Nanobody design against a YCII-related domain-containing protein

Target sequence: MFIANLKYKKSLEEVNKVLESHLEYLDKYYKKGKFICSGRRFFPEMGGIILFNSDNLEEAKKIMYEDPFYTEEIADYEIIEFEAKIYDEKFSDFLISK

Starting nanobody (VHH) sequence: QVQLVESGGGLVQAGGSLRLSCAASGSISDFILMGWYRQAPGKQRELVAAISFLGVTTYADSVKGRFTLSRDNAKNTVYLQMNSLKPEDTAVYYCNVWLRGAYWGQGTQVTVSS

The predicted pose of the binder on its target:
Amino acid sequence: MFIANLKYKKSLEEVNKVLESHLEYLDKYYKKGKFICSGRRFFPEMGGIILFNSDNLEEAKKIMYEDPFYTEEIADYEIIEFEAKIYDEKFSDFLISK
Amino acid sequence: QVQLVESGGGLVQAGGSLRLSCAASGSISDFILMGWYRQAPGKQRELVAAISFLGVTTYADSVKGRFTLSRDNAKNTVYLQMNSLKPEDTAVYYCNVWLRGAYWGQGTQVTVSS
Repeated sequence: MFIANLKYKKSLEEVNKVLESHLEYLDKYYKKGKFICSGRRFFPEMGGIILFNSDNLEEAKKIMYEDPFYTEEIADYEIIEFEAKIYDEKFSDFLISK
Repeated sequence: QVQLVESGGGLVQAGGSLRLSCAASGSISDFILMGWYRQAPGKQRELVAAISFLGVTTYADSVKGRFTLSRDNAKNTVYLQMNSLKPEDTAVYYCNVWLRGAYWGQGTQVTVSS
């Protein structure tokens, strides 16, 4: 399971110019069942977070490099892989089975 | 499901004004992005004006100082006031609202005669 931590490197005005394309990208991967949750990061500074499933780190990077925020250099990406070992029962539907 | 109804387009002489309206059938208070795009013949669709949940309004450079984006959350309506219109503003104008998904208006023609 993966977290992408996005740090904006352009003004919020420039972010808005690419935001529609970014939202289309998010919708595509939500419909594919890969994206679980995404939103605005407030701390340590304004940015974004995407929680998602991917088969491996190589695929995870490929998915992130498709983001218009990546291709238009709107944000820098930190990709964190983790194991969902302990979780609330309501979260179980988002786990990749076996 | 949200329906968007656009109005206020038409034919106007250069230097004139138009006000575009986009009425949503449901609440837009939880918007991620909303505003106006336009497409001229033979060109790609371009951003005209939009406000995001980040709290910033963005205008295309070609319309800054002439166009004003506004909204009335009580009426679930987004407006584009277009002043000092030029022939190059001629295009189909589309209202766009992102909530949990994208909603687009049908487009309204704006034609500015010289």

The site on this YCII-related domain-containing protein is mostly helical, with Arg40 contributed by a strand. The nanobody's CDR2 loop meets target Leu12, Glu13, Asn16, Lys17 and Arg40, while CDR1 and CDR3 cover target Leu19, Glu20, Leu23 and Glu24. From the framework, Tyr37 rests on target Glu20, Leu47 lies against target Lys17, and Lys64 forms a salt bridge with target Glu13.

All structures and outcomes here come from computed predictions of the interface, and none has been measured. Residues are numbered sequentially along each chain, without an antibody numbering scheme. Every replacement is in the nanobody, and each design is made from and compared with the best design so far.

The replacement p.Ile32Pro is predicted to impair binding. Ile32 in CDR1 lies against target Leu23, and with proline the nanobody has no reliable placement on the target. Proline may weaken that hydrophobic contact or restrict the loop's backbone unfavorably.

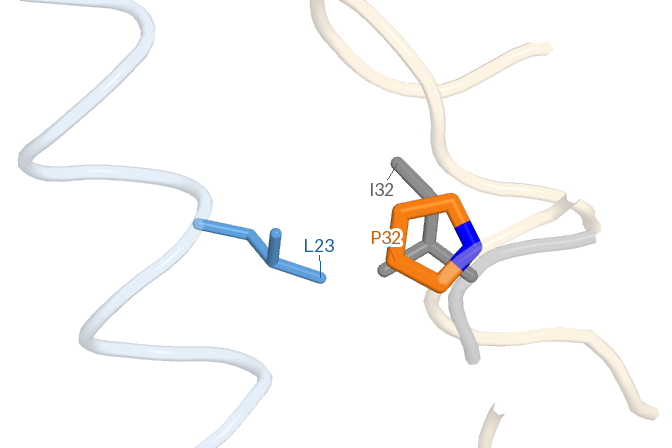
The replacement p.Ile32Pro beside target Leu23, with the old side chain in gray, the new one in orange and the target in blue. In every panel, a dashed line is a polar contact in that particular model; only those that persist from model to model count as bonds in the text.

With p.Ser52Asp/p.Val56Tyr/p.Thr58Gln, predicted binding is much weaker. The original CDR2 residues all hydrogen-bond to target Asn16, Val56 through its backbone, and Val56 also touches target Leu12 and Glu13. The variant's position is uncertain. Larger side chains plausibly crowd this closely fitted region, though no single replacement can be blamed.

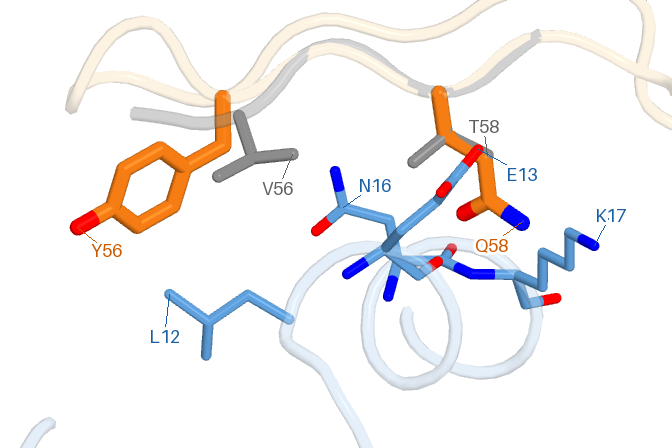
The replacements p.Val56Tyr/p.Thr58Gln laid onto the earlier design's pose, with target Leu12, Glu13, Asn16 and Lys17.

The design p.Phe53Leu/p.Thr58Tyr/p.Asn96Arg ranks far worse. In CDR2, Phe53 lies against target Arg40 and makes a backbone hydrogen bond to it, while Thr58 fits among target Glu13, Asn16 and Lys17. Asn96 in CDR3 only grazes target Glu20. No dependable complex emerges, so a poor fit of the bulky tyrosine is just one possible cause.

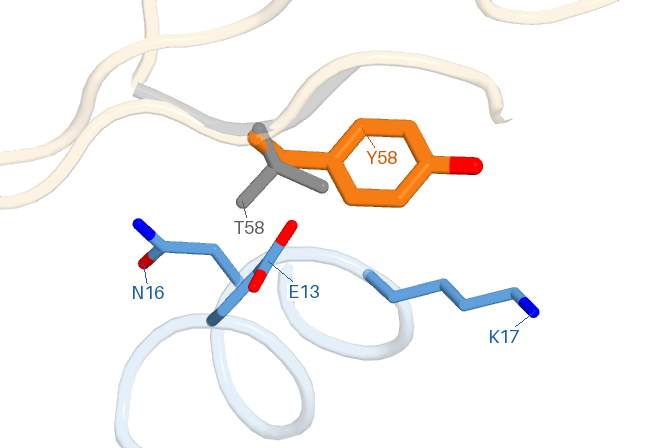
The replacement p.Thr58Tyr with target Glu13, Asn16 and Lys17.

Introducing p.Leu33Lys/p.Thr58Leu gives a much poorer predicted binder. Leu33 in CDR1 sits against target Leu19, Glu20 and Leu23, so lysine would bring a charge into a partly hydrophobic patch. Leucine at 58 lacks threonine's hydrogen-bonding hydroxyl. Either change could explain why the variant cannot be placed with confidence.

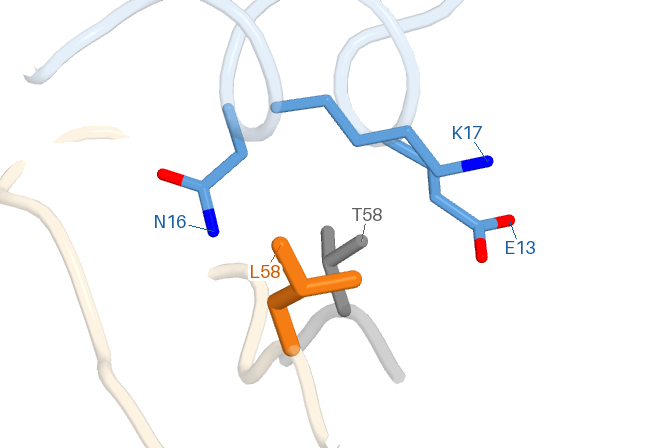
The replacement p.Thr58Leu with target Glu13, Asn16 and Lys17.

On its own, p.Thr58Asn is predicted to impair binding severely. Thr58 hydrogen-bonds to target Asn16 and to the backbone of target Glu13, whereas the asparagine variant has no well-defined binding mode. Polarity alone is evidently insufficient. The site seems to suit threonine's compact, branched shape and the position of its hydroxyl.

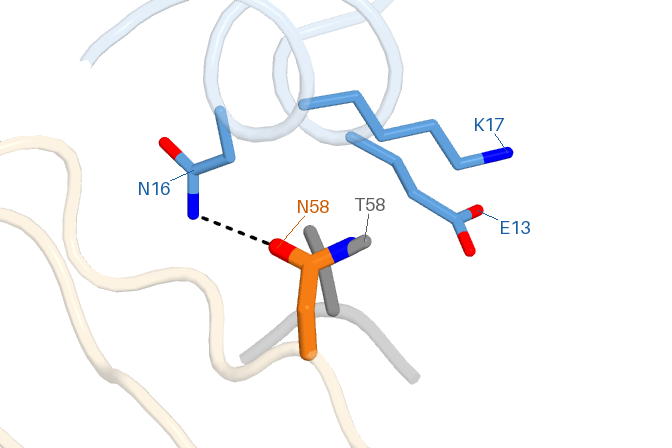
The replacement p.Thr58Asn with target Glu13, Asn16 and Lys17.

The design p.Phe53Pro/p.Leu54Gly/p.Val56Asp is predicted to bind far more weakly. These hydrophobic CDR2 residues originally cover target Leu12, Glu13 and Arg40, and the variant's contacts cannot be reliably assigned. Together the replacements remove nonpolar surface, alter backbone flexibility and put an acid near target Glu13, any of which could contribute.

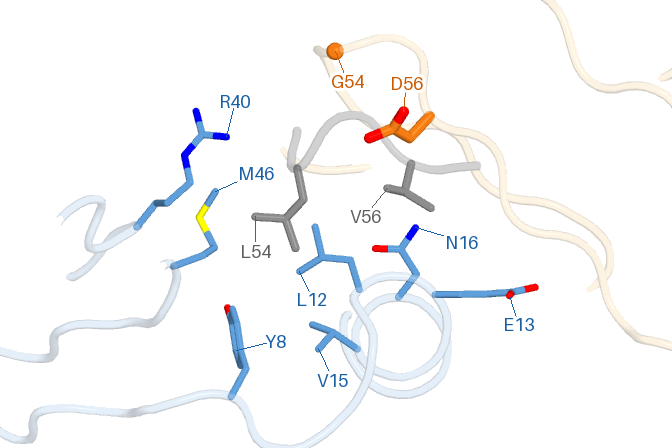
The replacements p.Leu54Gly/p.Val56Asp laid onto the earlier design's pose, with target residues including Leu12, Glu13, Asn16 and Arg40.

After p.Leu33Val, predicted binding is much weaker. Leucine reaches target Leu19, Glu20 and Leu23, but valine yields no trustworthy arrangement of the complex. Although still hydrophobic, valine is shorter and branches nearer the backbone, which suggests that this position needs reach as well as nonpolar character.

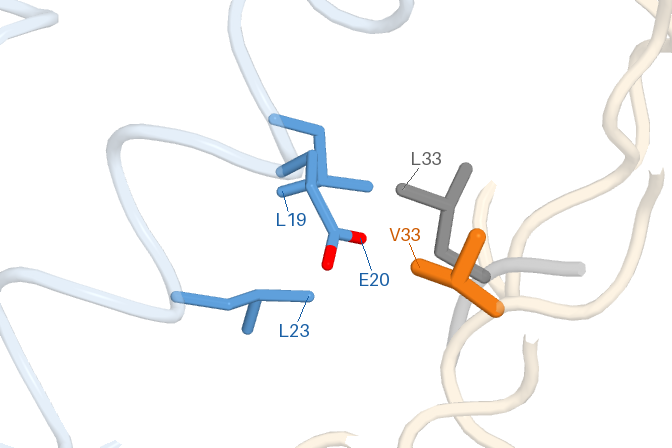
The replacement p.Leu33Val with target Leu19, Glu20 and Leu23.

The pair p.Ser52Asn/p.Thr58His ranks far worse. Both original residues are small hydroxyl-bearing partners of target Asn16, and without them the nanobody's placement is unresolved. Asparagine and histidine can also form hydrogen bonds, but probably need more room or a different geometry.

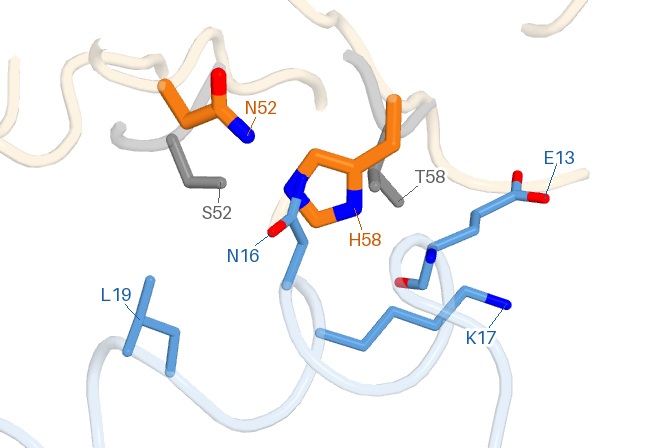
The replacements p.Ser52Asn/p.Thr58His laid onto the earlier design's pose, with target Glu13, Asn16, Lys17 and Leu19.

Taken alone, p.Ser52Asn makes a much poorer predicted binder. Even with Thr58 intact, exchanging the serine that bonds to target Asn16 leaves no convincing complex. This points to little tolerance for a larger amide at position 52.

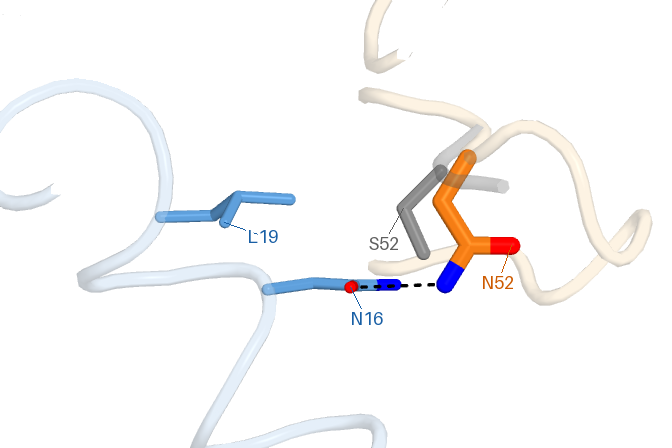
The replacement p.Ser52Asn with target Asn16 and Leu19.

The replacement p.Ala102Gly is predicted to improve binding greatly. Neither alanine nor glycine at this CDR3 position keeps a consistent contact with the target, so the contacts do not explain the gain. Glycine may let the loop adopt a more suitable backbone shape. This becomes the best design so far, and Gly102 is carried forward.

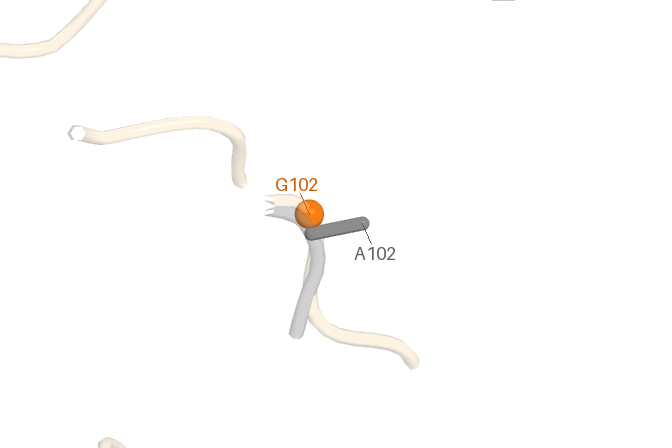
The replacement p.Ala102Gly, with no target residue close enough to be drawn.

With p.Leu33Phe/p.Met34Leu, the nanobody is predicted to bind more tightly. Phe33 keeps the contacts with target Leu19 and Glu20 but gives up target Leu23, while its CDR1 neighbor at 34 has no lasting target contact before or after. The broad ring may fit the helix better, or Leu34 may support the loop, but their effects are not separated. Both replacements are kept.

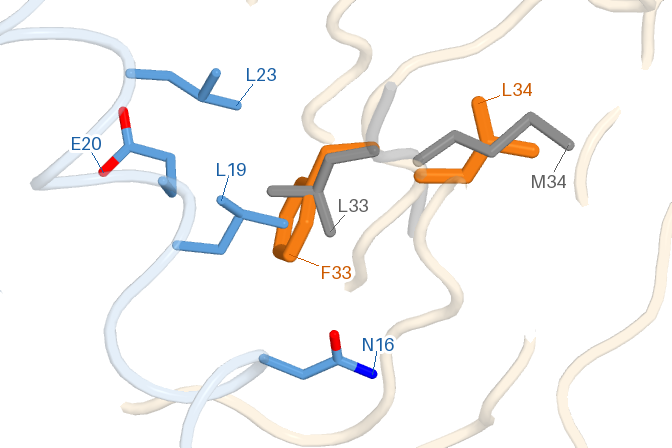
The replacements p.Leu33Phe/p.Met34Leu with target Asn16, Leu19, Glu20 and Leu23.

For p.Ser52Tyr/p.Leu54Arg/p.Thr57Ser, predicted binding is far weaker. In the best design so far, Ser52 bonds to target Asn16, Leu54 lies against target Val15 and Arg40, and Thr57 just brushes target Glu13 and Asn16. The variant has no reliable docking position. Tyrosine may be too large for the serine's place, and the new arginine may be repelled by target Arg40.

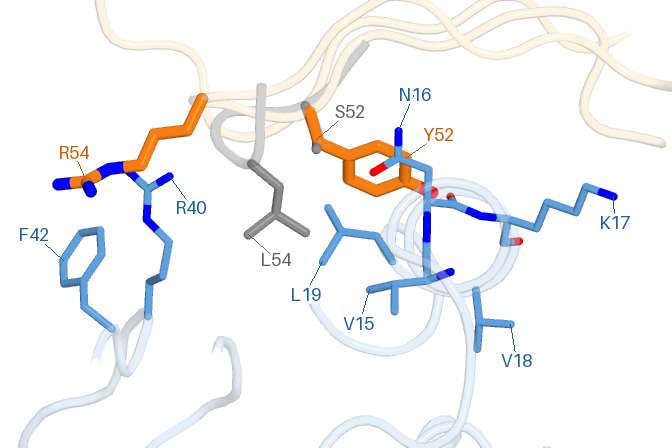
The replacements p.Ser52Tyr/p.Leu54Arg laid onto the earlier design's pose, with target residues including Val15, Asn16, Leu19 and Arg40.

The design p.Ser52Asp ranks worse. Aspartate keeps a hydrogen bond to target Asn16, presses against that residue and adds a salt bridge to target Arg40. Around it, however, Phe53 loses its backbone hydrogen bond to target Arg40, Thr58 loses its hydrogen bond to target Asn16, and Leu54 trades target Val15 for Phe42. The new charge pair apparently fails to repay the disturbance to the rest of CDR2, and Ser52 stays.

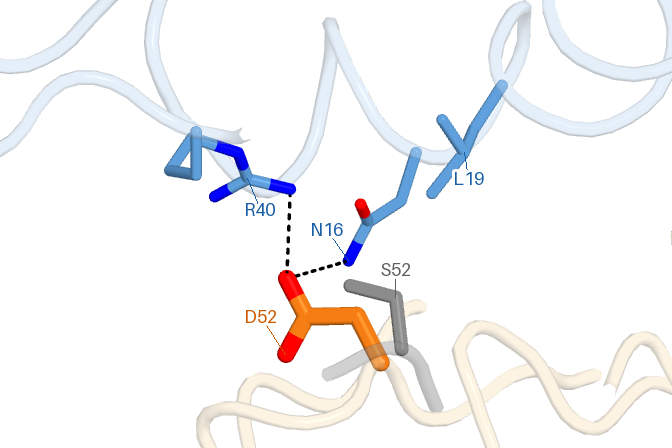
The replacement p.Ser52Asp with target Asn16, Leu19 and Arg40.

Combining p.Leu54Phe/p.Thr57Phe/p.Gly101Arg gives a better predicted binder. Where Leu54 meets target Val15 and Arg40, Phe54 also reaches target Tyr8, Leu12 and Met46, a largely hydrophobic group well suited to an aromatic ring. Phe57, like the threonine before it, only skims target Glu13 and Asn16. In CDR3, Arg101 makes a glancing contact with target Asp27 that glycine lacks. Fuller packing at 54 is a plausible explanation, but this design does not isolate it. All three replacements are carried forward.

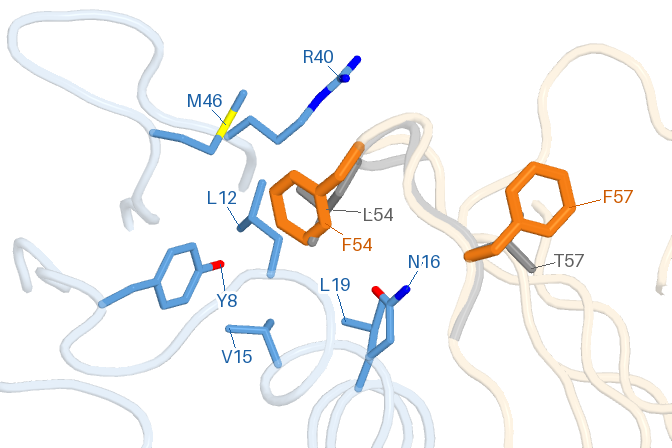
The replacements p.Leu54Phe/p.Thr57Phe with target residues including Tyr8, Leu12, Val15, Arg40 and Met46.

The pair p.Ile32Leu/p.Trp98Arg is predicted to impair binding greatly. Leu32 still touches target Leu23. Trp98 in CDR3 spans target Leu23, Glu24 and Asp27, whereas Arg98 keeps only Leu23, adding a hydrogen bond to its backbone. Framework Tyr37 and Trp104 also lose contact with target Glu20. Loss of the broad indole surface may loosen this side of the interface, although a cost from Leu32 cannot be excluded.

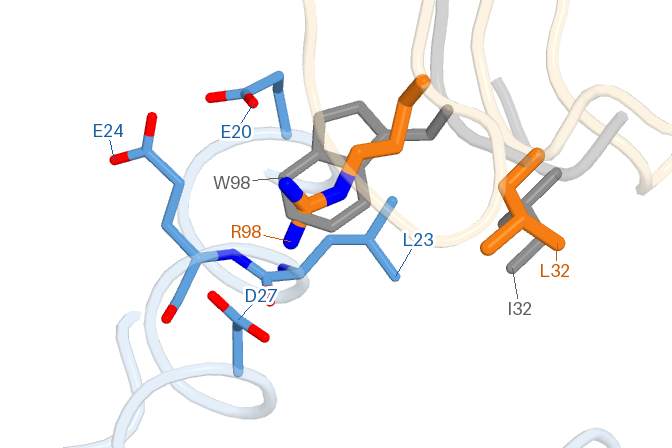
The replacements p.Ile32Leu/p.Trp98Arg with target Glu20, Leu23, Glu24 and Asp27.

The design p.Ile32Arg/p.Ser52Gly is predicted to bind much more weakly. Arg32 maintains the contact with target Leu23, but Gly52 loses the hydrogen bond to target Asn16 and only grazes it and Leu19. Phe53 gains contact with target Leu19 while losing its backbone bond to target Arg40. Phe54 parts from target Tyr8, and Val56 from target Glu13. These shifts suggest that the serine helps organize CDR2, though the arginine may share responsibility.

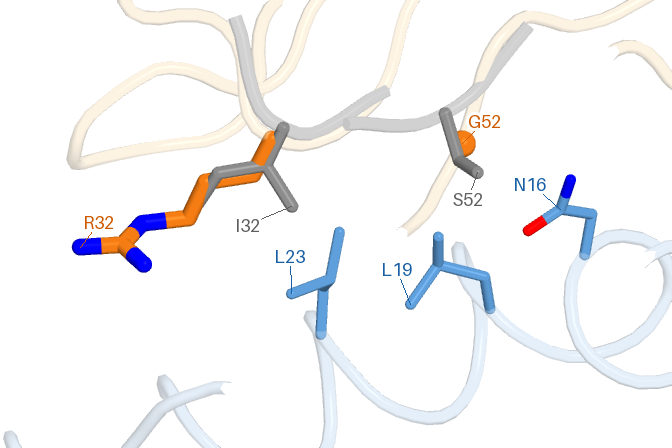
The replacements p.Ile32Arg/p.Ser52Gly with target Asn16, Leu19 and Leu23.

The pair p.Phe33Leu/p.Phe54Leu, which restores the starting leucines, ranks far worse. Leu33 regains target Leu23 alongside Leu19 and Glu20. Leu54 keeps target Leu12, Val15 and Arg40 but no longer reaches Tyr8 or Met46. Because the nanobody's Leu34, Phe57 and Arg101 remain, at least one of the phenylalanines matters to the prediction, though their individual shares are unknown.

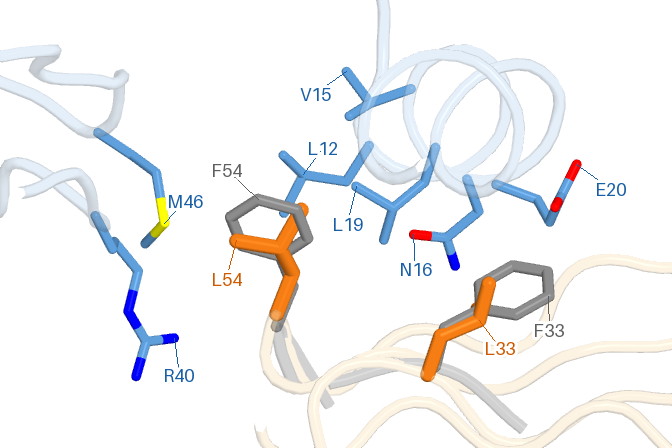
The replacements p.Phe33Leu/p.Phe54Leu with target residues including Leu12, Val15, Leu19, Glu20, Arg40 and Met46.

The best design overall carries p.Leu33Phe/p.Met34Leu/p.Leu54Phe/p.Thr57Phe/p.Gly101Arg/p.Ala102Gly. It ranks far better than the starting nanobody, and its interface is predicted with confidence.

Final sequence: QVQLVESGGGLVQAGGSLRLSCAASGSISDFIFLGWYRQAPGKQRELVAAISFFGVFTYADSVKGRFTLSRDNAKNTVYLQMNSLKPEDTAVYYCNVWLRRGYWGQGTQVTVSS

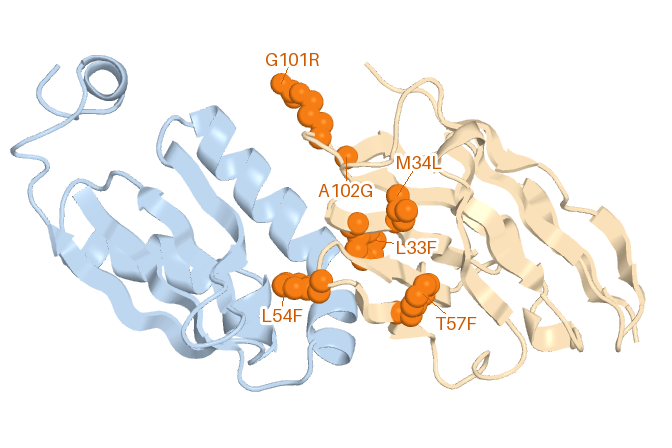
The whole final complex, with the target in pale blue, the nanobody in pale orange and the side chains that differ from the start as orange spheres.

Against this target, the predictions favor a binder with small hydroxyl side chains around target Asn16 and large hydrophobic ones nearby. Ser52 and Thr58, together with the backbone of Val56, supply the hydrogen bonds to that asparagine, while Phe53 holds target Arg40. Phenylalanines at 33 and 54 are favored as a pair, the first against target Leu19 and Glu20 and the second among target Tyr8, Leu12, Val15, Arg40 and Met46. Ile32 and Trp98 cover the region of target Leu23, and framework Tyr37 and Trp104 rest on target Glu20. Away from the direct contacts, glycine is strongly preferred to alanine at 102.

The predictions disfavor the larger residues tried at 52 and 58, even polar ones, as well as valine at 33 and proline at 32. Designs with a charge at 33, 54, 56 or 98 also rank far worse, although each includes other replacements. An added salt bridge or hydrogen bond appears to be a poor trade when the surrounding contacts are lost with it.